# Mutating a nanobody against a bacterial DUF1330 domain-containing protein

The target is a bacterial DUF1330 domain-containing protein.

Target sequence: MKSYVLGLLYMDNWDWYEKYYPATAKLIDEHGGKYLASGVKPDMKEGNEQPSAYVLLEFPDLASAQNWYQDPKYQSLKDLRMTGGRSEIYIIPGGV

Starting nanobody, numbered sequentially along the chain: QVQLVESGGGLAQAGGSLRLSCAASGRTFSDLNVAWFRQPPGKEREFVAAGWWGIGKTYYADSVKGRFTISRDNAKNTVYLQMNSLKPEDTAVYYCAAHEGLLSFDAEDYDYWGQGTQVTVSS

In silico complex, binder last:
């Protein structure tokens, strides 16, 4: 059963992005993940705070998504991303 | 549907300059990330420069920083690559590419490609 990751980013700066994105995309791919959707300034229909960016990832299963997020290689990348602002990251068990 | 057409390639001397253009039809560049890639003779396609216009950032490969400048003209729906201080190592086919989403540095992530324009830099 597929699993998903939703990232909503609230950024003050993007100085971290050039190092973060290639390494993170590679690591996501190594865990069987793929980008379903991503971009900047999503069209906010309801809510109180406009995200700077969004990411929707798909993984083969919940374990793959959890293993990616907990991967030792990802921890330094996560710290790097946090230097740019705050994020809301959700791992969503799939299936309907 | 987006179509991209590069122009401005040709022969240059080392230390010289060229300006490449990438004209788009079908959609405006304001909705897209735009990048230049190049393929040197006998090598894989490599990232050169990108404009992430949605957040006002530009990015450059280390090999071209300080020599190349990416820019755009929204009225003409055109992106430019100003190439100064050219070196023989800059010889390649240069491609304009575009995609939606978060900016990528990997050619595999780009959905729309031009046909390419040859740049040759002699010593």
């Amino acid at each position: 059963m597929k699993s998903y990751v939703l990232g909503l980013l609230y950024m003050d700066n993007w100085d971290w992005y050039e190092k973060y994105y290639p390494a993170t995309a590679k690591l996501i791919d190594e865990h069987g993940g793929k980008y379903l959707a991503s971009g900047v300034k999503p069209d906010m229909k309801e809510g109180n705070e406009q995200p700077s960016a969004y990411v929707l990832l798909e993984f083969p299963d919940l374990a793959s998504a959890q293993n990616w997020y907990q991967d030792p290689k990802y921890q330094s990348l996560k710290d790097l991303r946090m230097t740019g602002g705050r994020s809301e990251i959700y791992i969503i068990p799939g299936g309907v | 549907q987006v179509q991209l057409v590069e122009s401005g390639g040709g022969l240059a001397q080392a230390g010289g300059s060229l300006r490449l253009s990438c004209a788009a039809s079908g959609r405006t560049f304001s909705d897209l990330n735009v990048a230049w890639f190049r393929q040197p003779p006998g090598k894989e396609r490599e990232f050169v420069a990108a404009g992430w216009w949605g957040i006002g950032k530009t990015y450059y490969a280390d090999s071209v920083k300080g020599r190349f400048t990416i820019s755009r003209d929204n009225a003409k729906n055109t992106v430019y690559l100003q190439m100064n201080s050219l070196k023989p190592e800059d010889t390649a086919v240069y491609y304009c590419a575009a995609h939606e989403g978060l900016l990528s540095f990997d050619a595999e992530d780009y959905d729309y490609w031009g046909q390419g324009t040859q740049v040759t830099v002699s010593s």

All structures and outcomes here are computed predictions, not laboratory measurements.

## Round 1: I55G

I55G is predicted to be strongly destabilizing for binding. In the starting design, I55 in the nanobody's CDR2 loop rests against target W14, whereas the variant has no reliable pose. Glycine removes the hydrophobic side chain and loosens the backbone, either of which could explain the loss. The starting design remains the current lead.

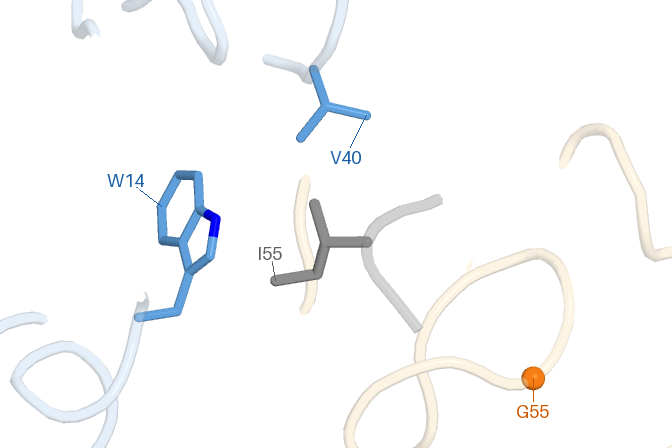
I55G laid onto the earlier design's pose near target W14 and V40, with the old side chain in gray, the new one in orange and target residues in blue. Dashes in these pictures mark polar contacts in a single prediction; a bond that most other predictions lack is treated as absent in the text.

## Round 2: L103Y

Versus the current lead, L103Y is predicted to bind far worse, and it is dropped. L103 in CDR3 makes a backbone hydrogen bond to target Y17, and the variant cannot be placed with confidence. Tyrosine has the same backbone groups, so its larger, rigid ring may instead disturb how the loop sits.

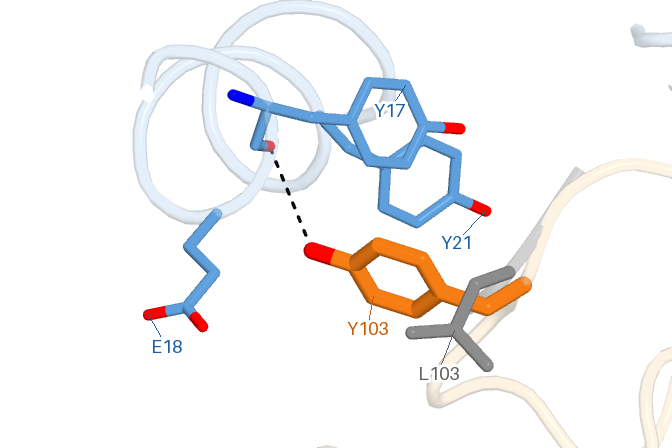
L103Y beside target Y17, E18 and Y21.

## Round 3: I55A and G101S

Together, I55A and G101S appear highly detrimental to predicted binding, and neither is kept. Alanine shortens the CDR2 side chain that meets target W14, while serine adds one in CDR3 where G101 only grazes target S38 and G39. No dependable pose results, and the effect cannot be assigned to either mutation alone.

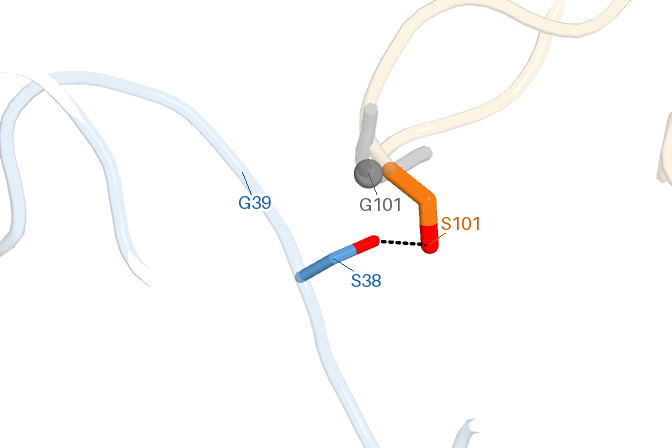
G101S beside target S38 and G39.

## Round 4: L102V

L102V is modelled as stabilizing for binding and becomes the current lead. L102 in CDR3 lies against S38 and G39 on a target strand, with a backbone hydrogen bond to S38. Valine keeps these contacts and adds packing against target Y21, although the salt bridge between nanobody K57 and target D15 disappears. The new hydrophobic contact may account for the gain, perhaps because valine's branched shape seats the loop differently.

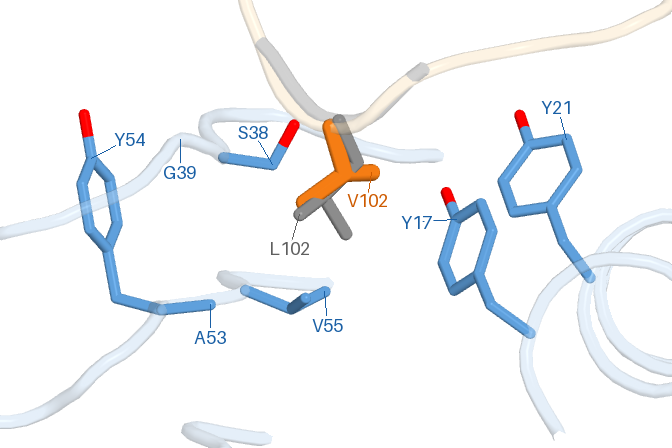
L102V among target Y17, Y21, S38, G39, A53, Y54 and V55.

## Round 5: I55V

Compared with the current lead, I55V is expected to bind about equally well. Nanobody I55 now touches both W14 and V40 of the target, and valine does the same, while the K57 salt bridge to target D15 returns. A branched hydrophobic side chain seems sufficient here, even with one carbon fewer. The current lead keeps I55.

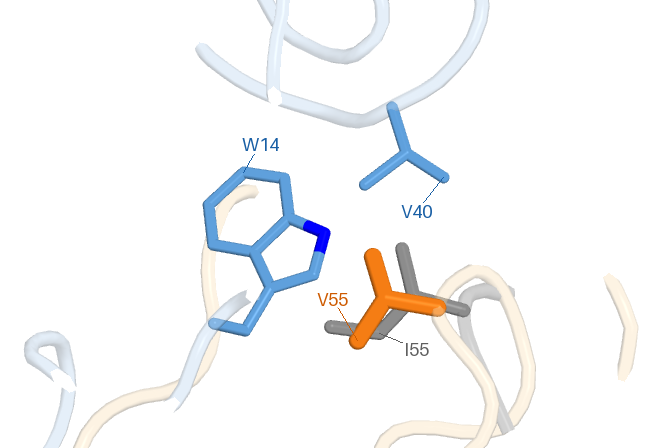
I55V beside target W14 and V40.

## Round 6: F105I

F105I appears severely detrimental to predicted binding and is discarded. F105 in CDR3 lies across Y17, E18, Y21 and P22 on a target helix, and with isoleucine the pose becomes uncertain. Because isoleucine is also hydrophobic, the result suggests that this surface needs the broad, flat face of an aromatic ring.

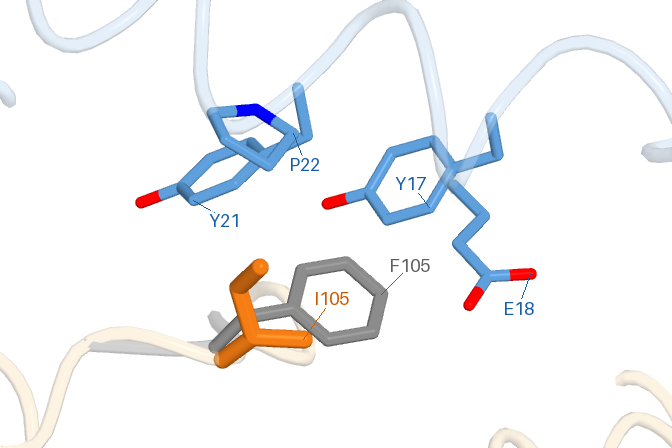
F105I laid onto the earlier design's pose, near target Y17, E18, Y21 and P22.

## Round 7: K57R

K57R is computed to be roughly neutral for binding. In the current lead, K57 in CDR2 leans on target W14. Arginine preserves that contact and forms a salt bridge with target D15. The charge pairing brings no clear benefit, possibly because this loop residue is exposed to water, and K57 stays.

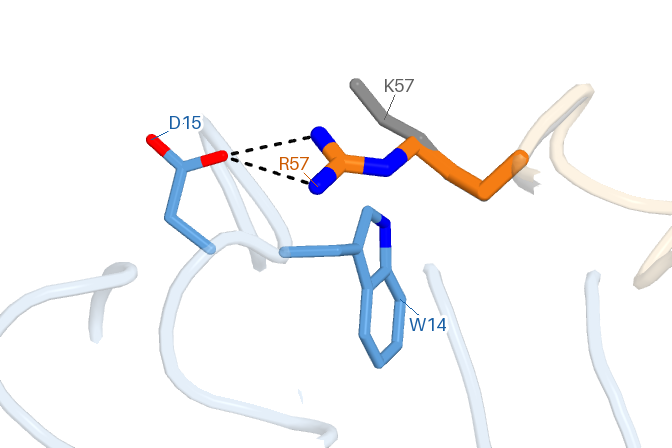
K57R beside target W14 and D15.

## Round 8: G54A

Against the current lead, G54A is predicted to bind about as well, and it is not adopted. G54 in CDR2 makes a backbone hydrogen bond to target K41 in the starting design, but by now only skims V40 and K41. Alanine is equally peripheral, so there appears to be room for a methyl group but little for it to do. The salt bridge from nanobody K57 to target D15 again returns without a clear gain.

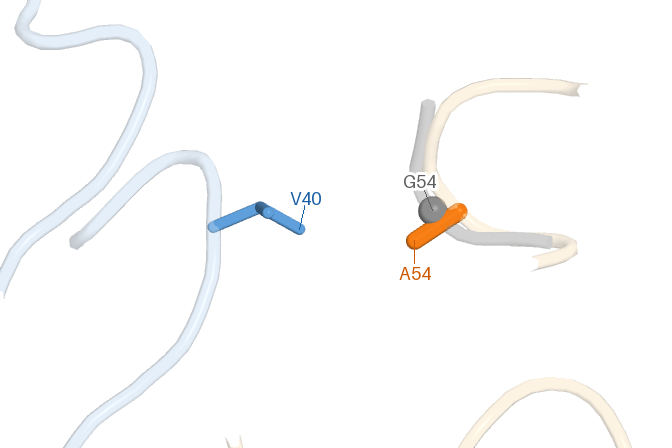
G54A beside target V40.

## Round 9: G101V

G101V appears very harmful to predicted binding, so glycine is retained. G101 in CDR3 has only marginal contact with target S38 and G39, yet valine leaves the nanobody without a credible pose. The contacts alone do not explain this. The position may lack space for a side chain, or the loop may need a backbone shape that favors glycine.

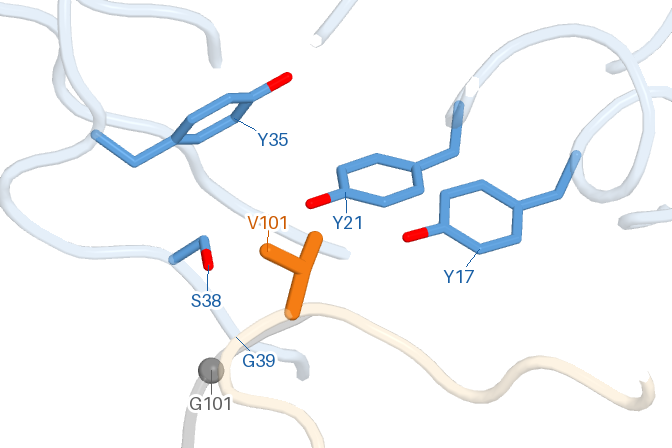
G101V among target Y17, Y21, Y35, S38 and G39.

## Round 10: F105E

F105E is predicted to destabilize binding sharply and is set aside. The nanobody loses the ring that covers target Y17, E18, Y21 and P22, and no trustworthy pose remains. Glutamate could be repelled by target E18, but uncharged isoleucine also fares badly, making loss of the ring the simpler explanation.

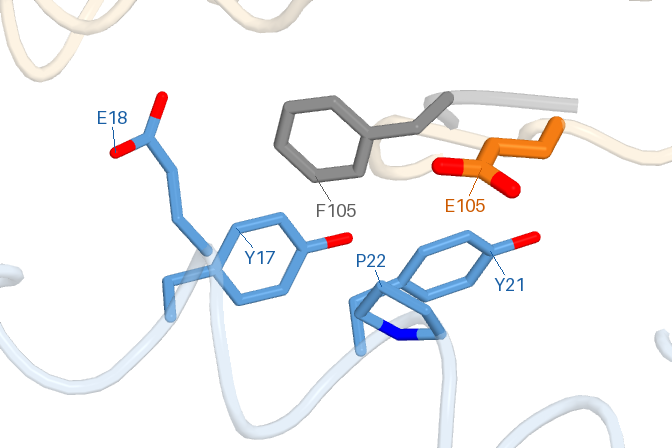
F105E beside target Y17, E18, Y21 and P22.

## Round 11: V102W

Versus the current lead, V102W is predicted to bind better, and it is carried forward. Nanobody V102 contacts target Y21, S38 and G39. Tryptophan keeps these and the backbone hydrogen bond to S38, and extends to target L9, Y17, A53, Y54 and V55. It also hydrogen bonds to the backbone of target G39 and Y54.

The indole ring seems to fill a largely hydrophobic pocket between the target's helix and strands, while offering a polar NH group that valine and leucine lack. This apparently outweighs the loss of packing between nanobody F105 and target Y21. Since the smaller valine also improves on leucine, the pattern is not simply one of size.

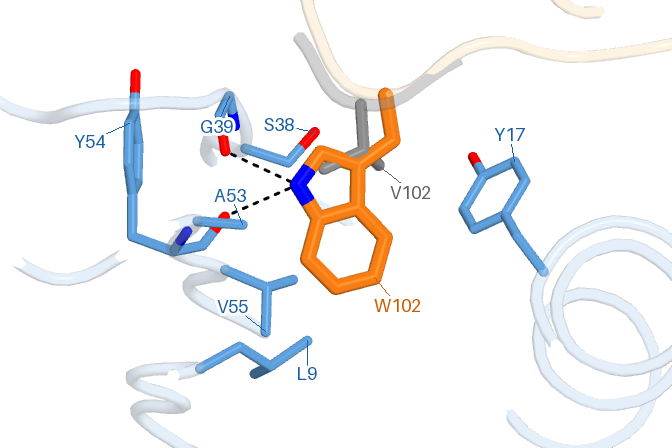
V102W among target L9, Y17, S38, G39, A53, Y54 and V55.

## Round 12: F105N

F105N appears deeply unfavorable for predicted binding and is not kept. In the current lead, nanobody F105 still covers target Y17, E18 and P22, whereas the asparagine variant has no convincing pose. A small polar amide probably cannot replace the ring, even with W102 now in the neighboring pocket.

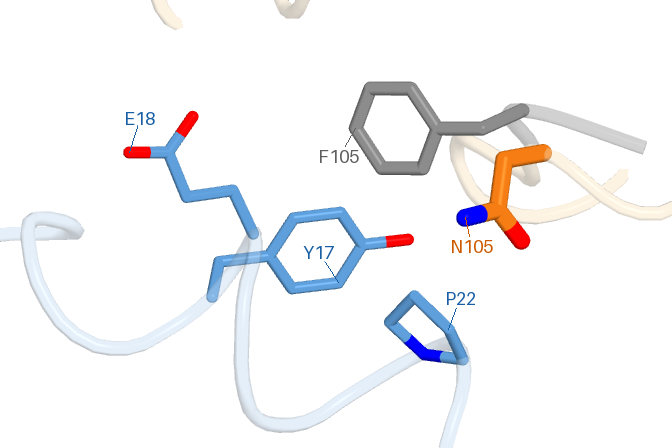
F105N beside target Y17, E18 and P22.

## Round 13: Y59G

Y59G is modelled as strongly destabilizing for binding, and the current lead is unchanged. Y59 in CDR2 rests on target E18, and with glycine the complex cannot be modelled reliably. The ring may matter both for covering the nonpolar part of that glutamate and for supporting the nanobody's own binding surface.

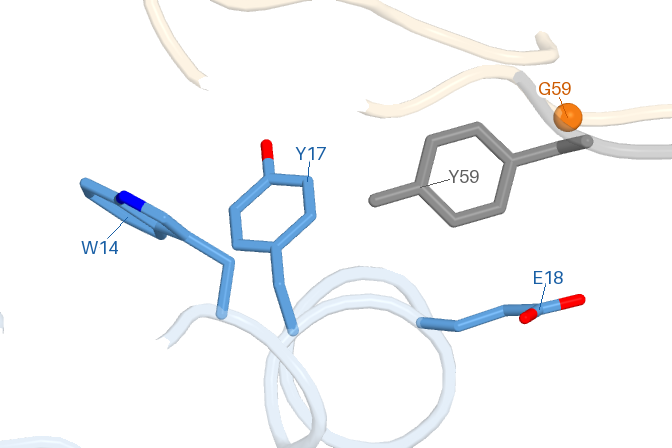
Y59G beside target W14, Y17 and E18.

## Round 14: G101E

Relative to the current lead, G101E is expected to bind much worse, and it is dropped. Nanobody G101 only brushes target S38, but glutamate gives no dependable pose. With both a hydrophobic and a charged replacement faring poorly, a constraint on space or backbone shape is more plausible than a polarity preference.

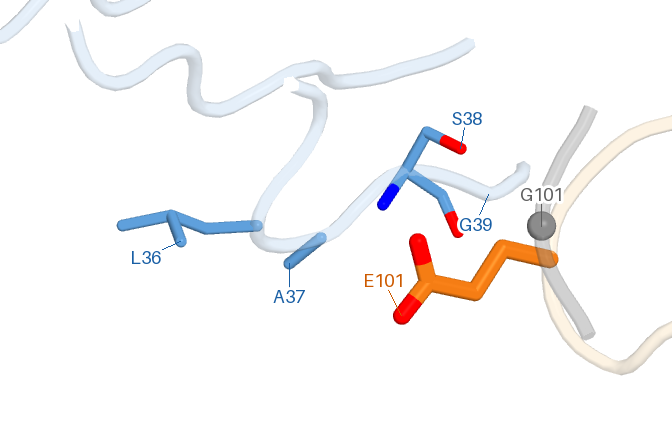
G101E laid onto the earlier design's pose, near target L36, A37, S38 and G39.

## Round 15: W52E

W52E appears highly detrimental to predicted binding, so W52 stays. This CDR2 tryptophan nestles against target W14, Y17 and V40, and the variant's placement is uncertain. Glutamate offers far less nonpolar surface, and burying its charge against this aromatic and aliphatic patch would probably be costly.

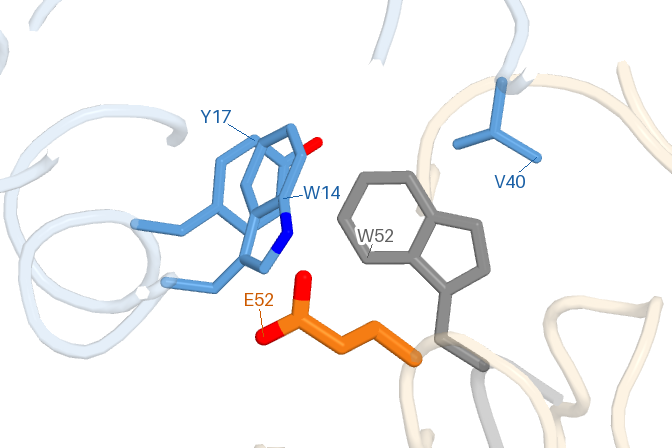
W52E beside target W14, Y17 and V40.

## Round 16: Y59F and F105W

Y59F and F105W together are predicted to stabilize binding, and both enter the current lead. Nanobody F59 rests on target E18 as tyrosine does, suggesting that this contact does not need the hydroxyl. W105 keeps the contacts with target Y17, E18 and P22 and regains Y21, while nanobody L103 adds packing against target Y17. A larger ring plausibly covers the helix more fully, but neither mutation is tested alone, so the gain belongs to the pair.

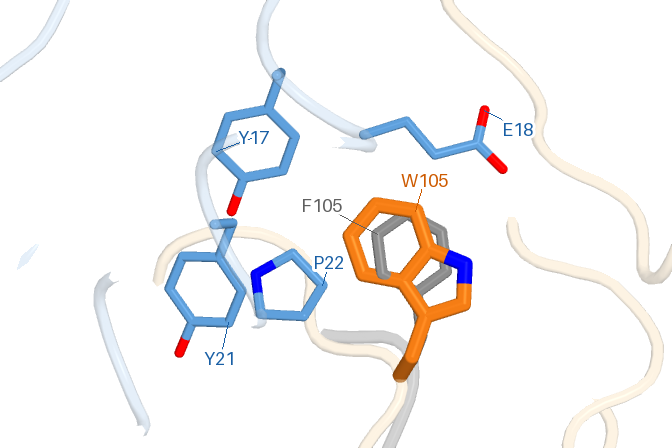
F105W beside target Y17, E18, Y21 and P22.

## Round 17: S104T

Versus the current lead, S104T is predicted to bind about equally well. Serine and threonine at this CDR3 position both sit against target Y21, and the extra methyl group finds no new partner. S104 is retained.

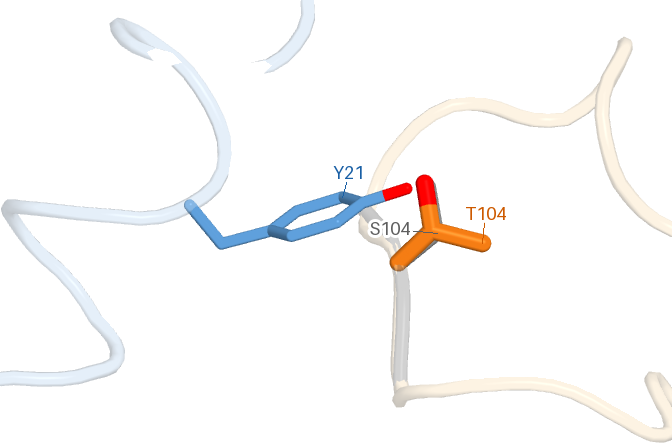
S104T beside target Y21.

## The final design

The best design is the round 16 variant, which differs from the start by Y59F, L102W and F105W. It is predicted to bind far better than the starting nanobody, with a confidently modelled interface that also includes the salt bridge from nanobody K57 to target D15.

Final sequence: QVQLVESGGGLAQAGGSLRLSCAASGRTFSDLNVAWFRQPPGKEREFVAAGWWGIGKTFYADSVKGRFTISRDNAKNTVYLQMNSLKPEDTAVYYCAAHEGWLSWDAEDYDYWGQGTQVTVSS

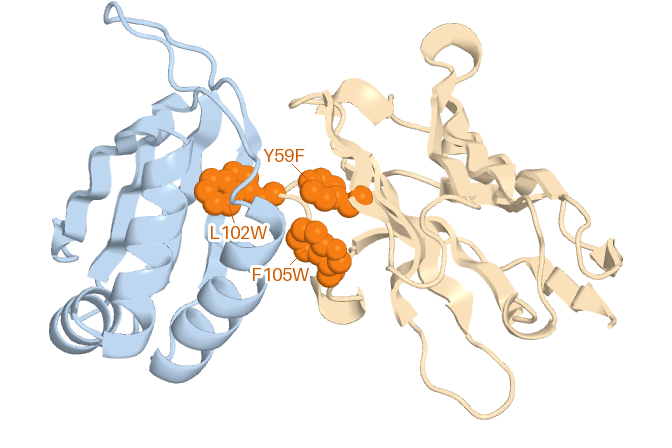
The whole final complex, with the target in pale blue, the nanobody in pale orange and the side chains that differ from the start as orange spheres.

## What this target wants from a binder

The predictions favor large aromatic side chains around the target helix that carries Y17, E18, Y21 and P22. In CDR3, tryptophan is the best residue tried at 102, where it reaches between that helix and the strands and hydrogen bonds to the target backbone. Position 105 favors phenylalanine or tryptophan lying across the helix. In CDR2, the predictions favor W52 against target W14, Y17 and V40, isoleucine or valine at 55 against W14, and tyrosine or phenylalanine at 59 against E18.

They also favor keeping nanobody G101 despite its slight contact, and L103 with its backbone hydrogen bond to target Y17. Conservative mutations at nanobody positions 54, 57 and 104 make little predicted difference, and the salt bridge to target D15 does not track the outcome. The changes to avoid in the nanobody are non-aromatic residues at 105, glutamate at 52, glycine at 55 or 59, tyrosine at 103, and added bulk at 101.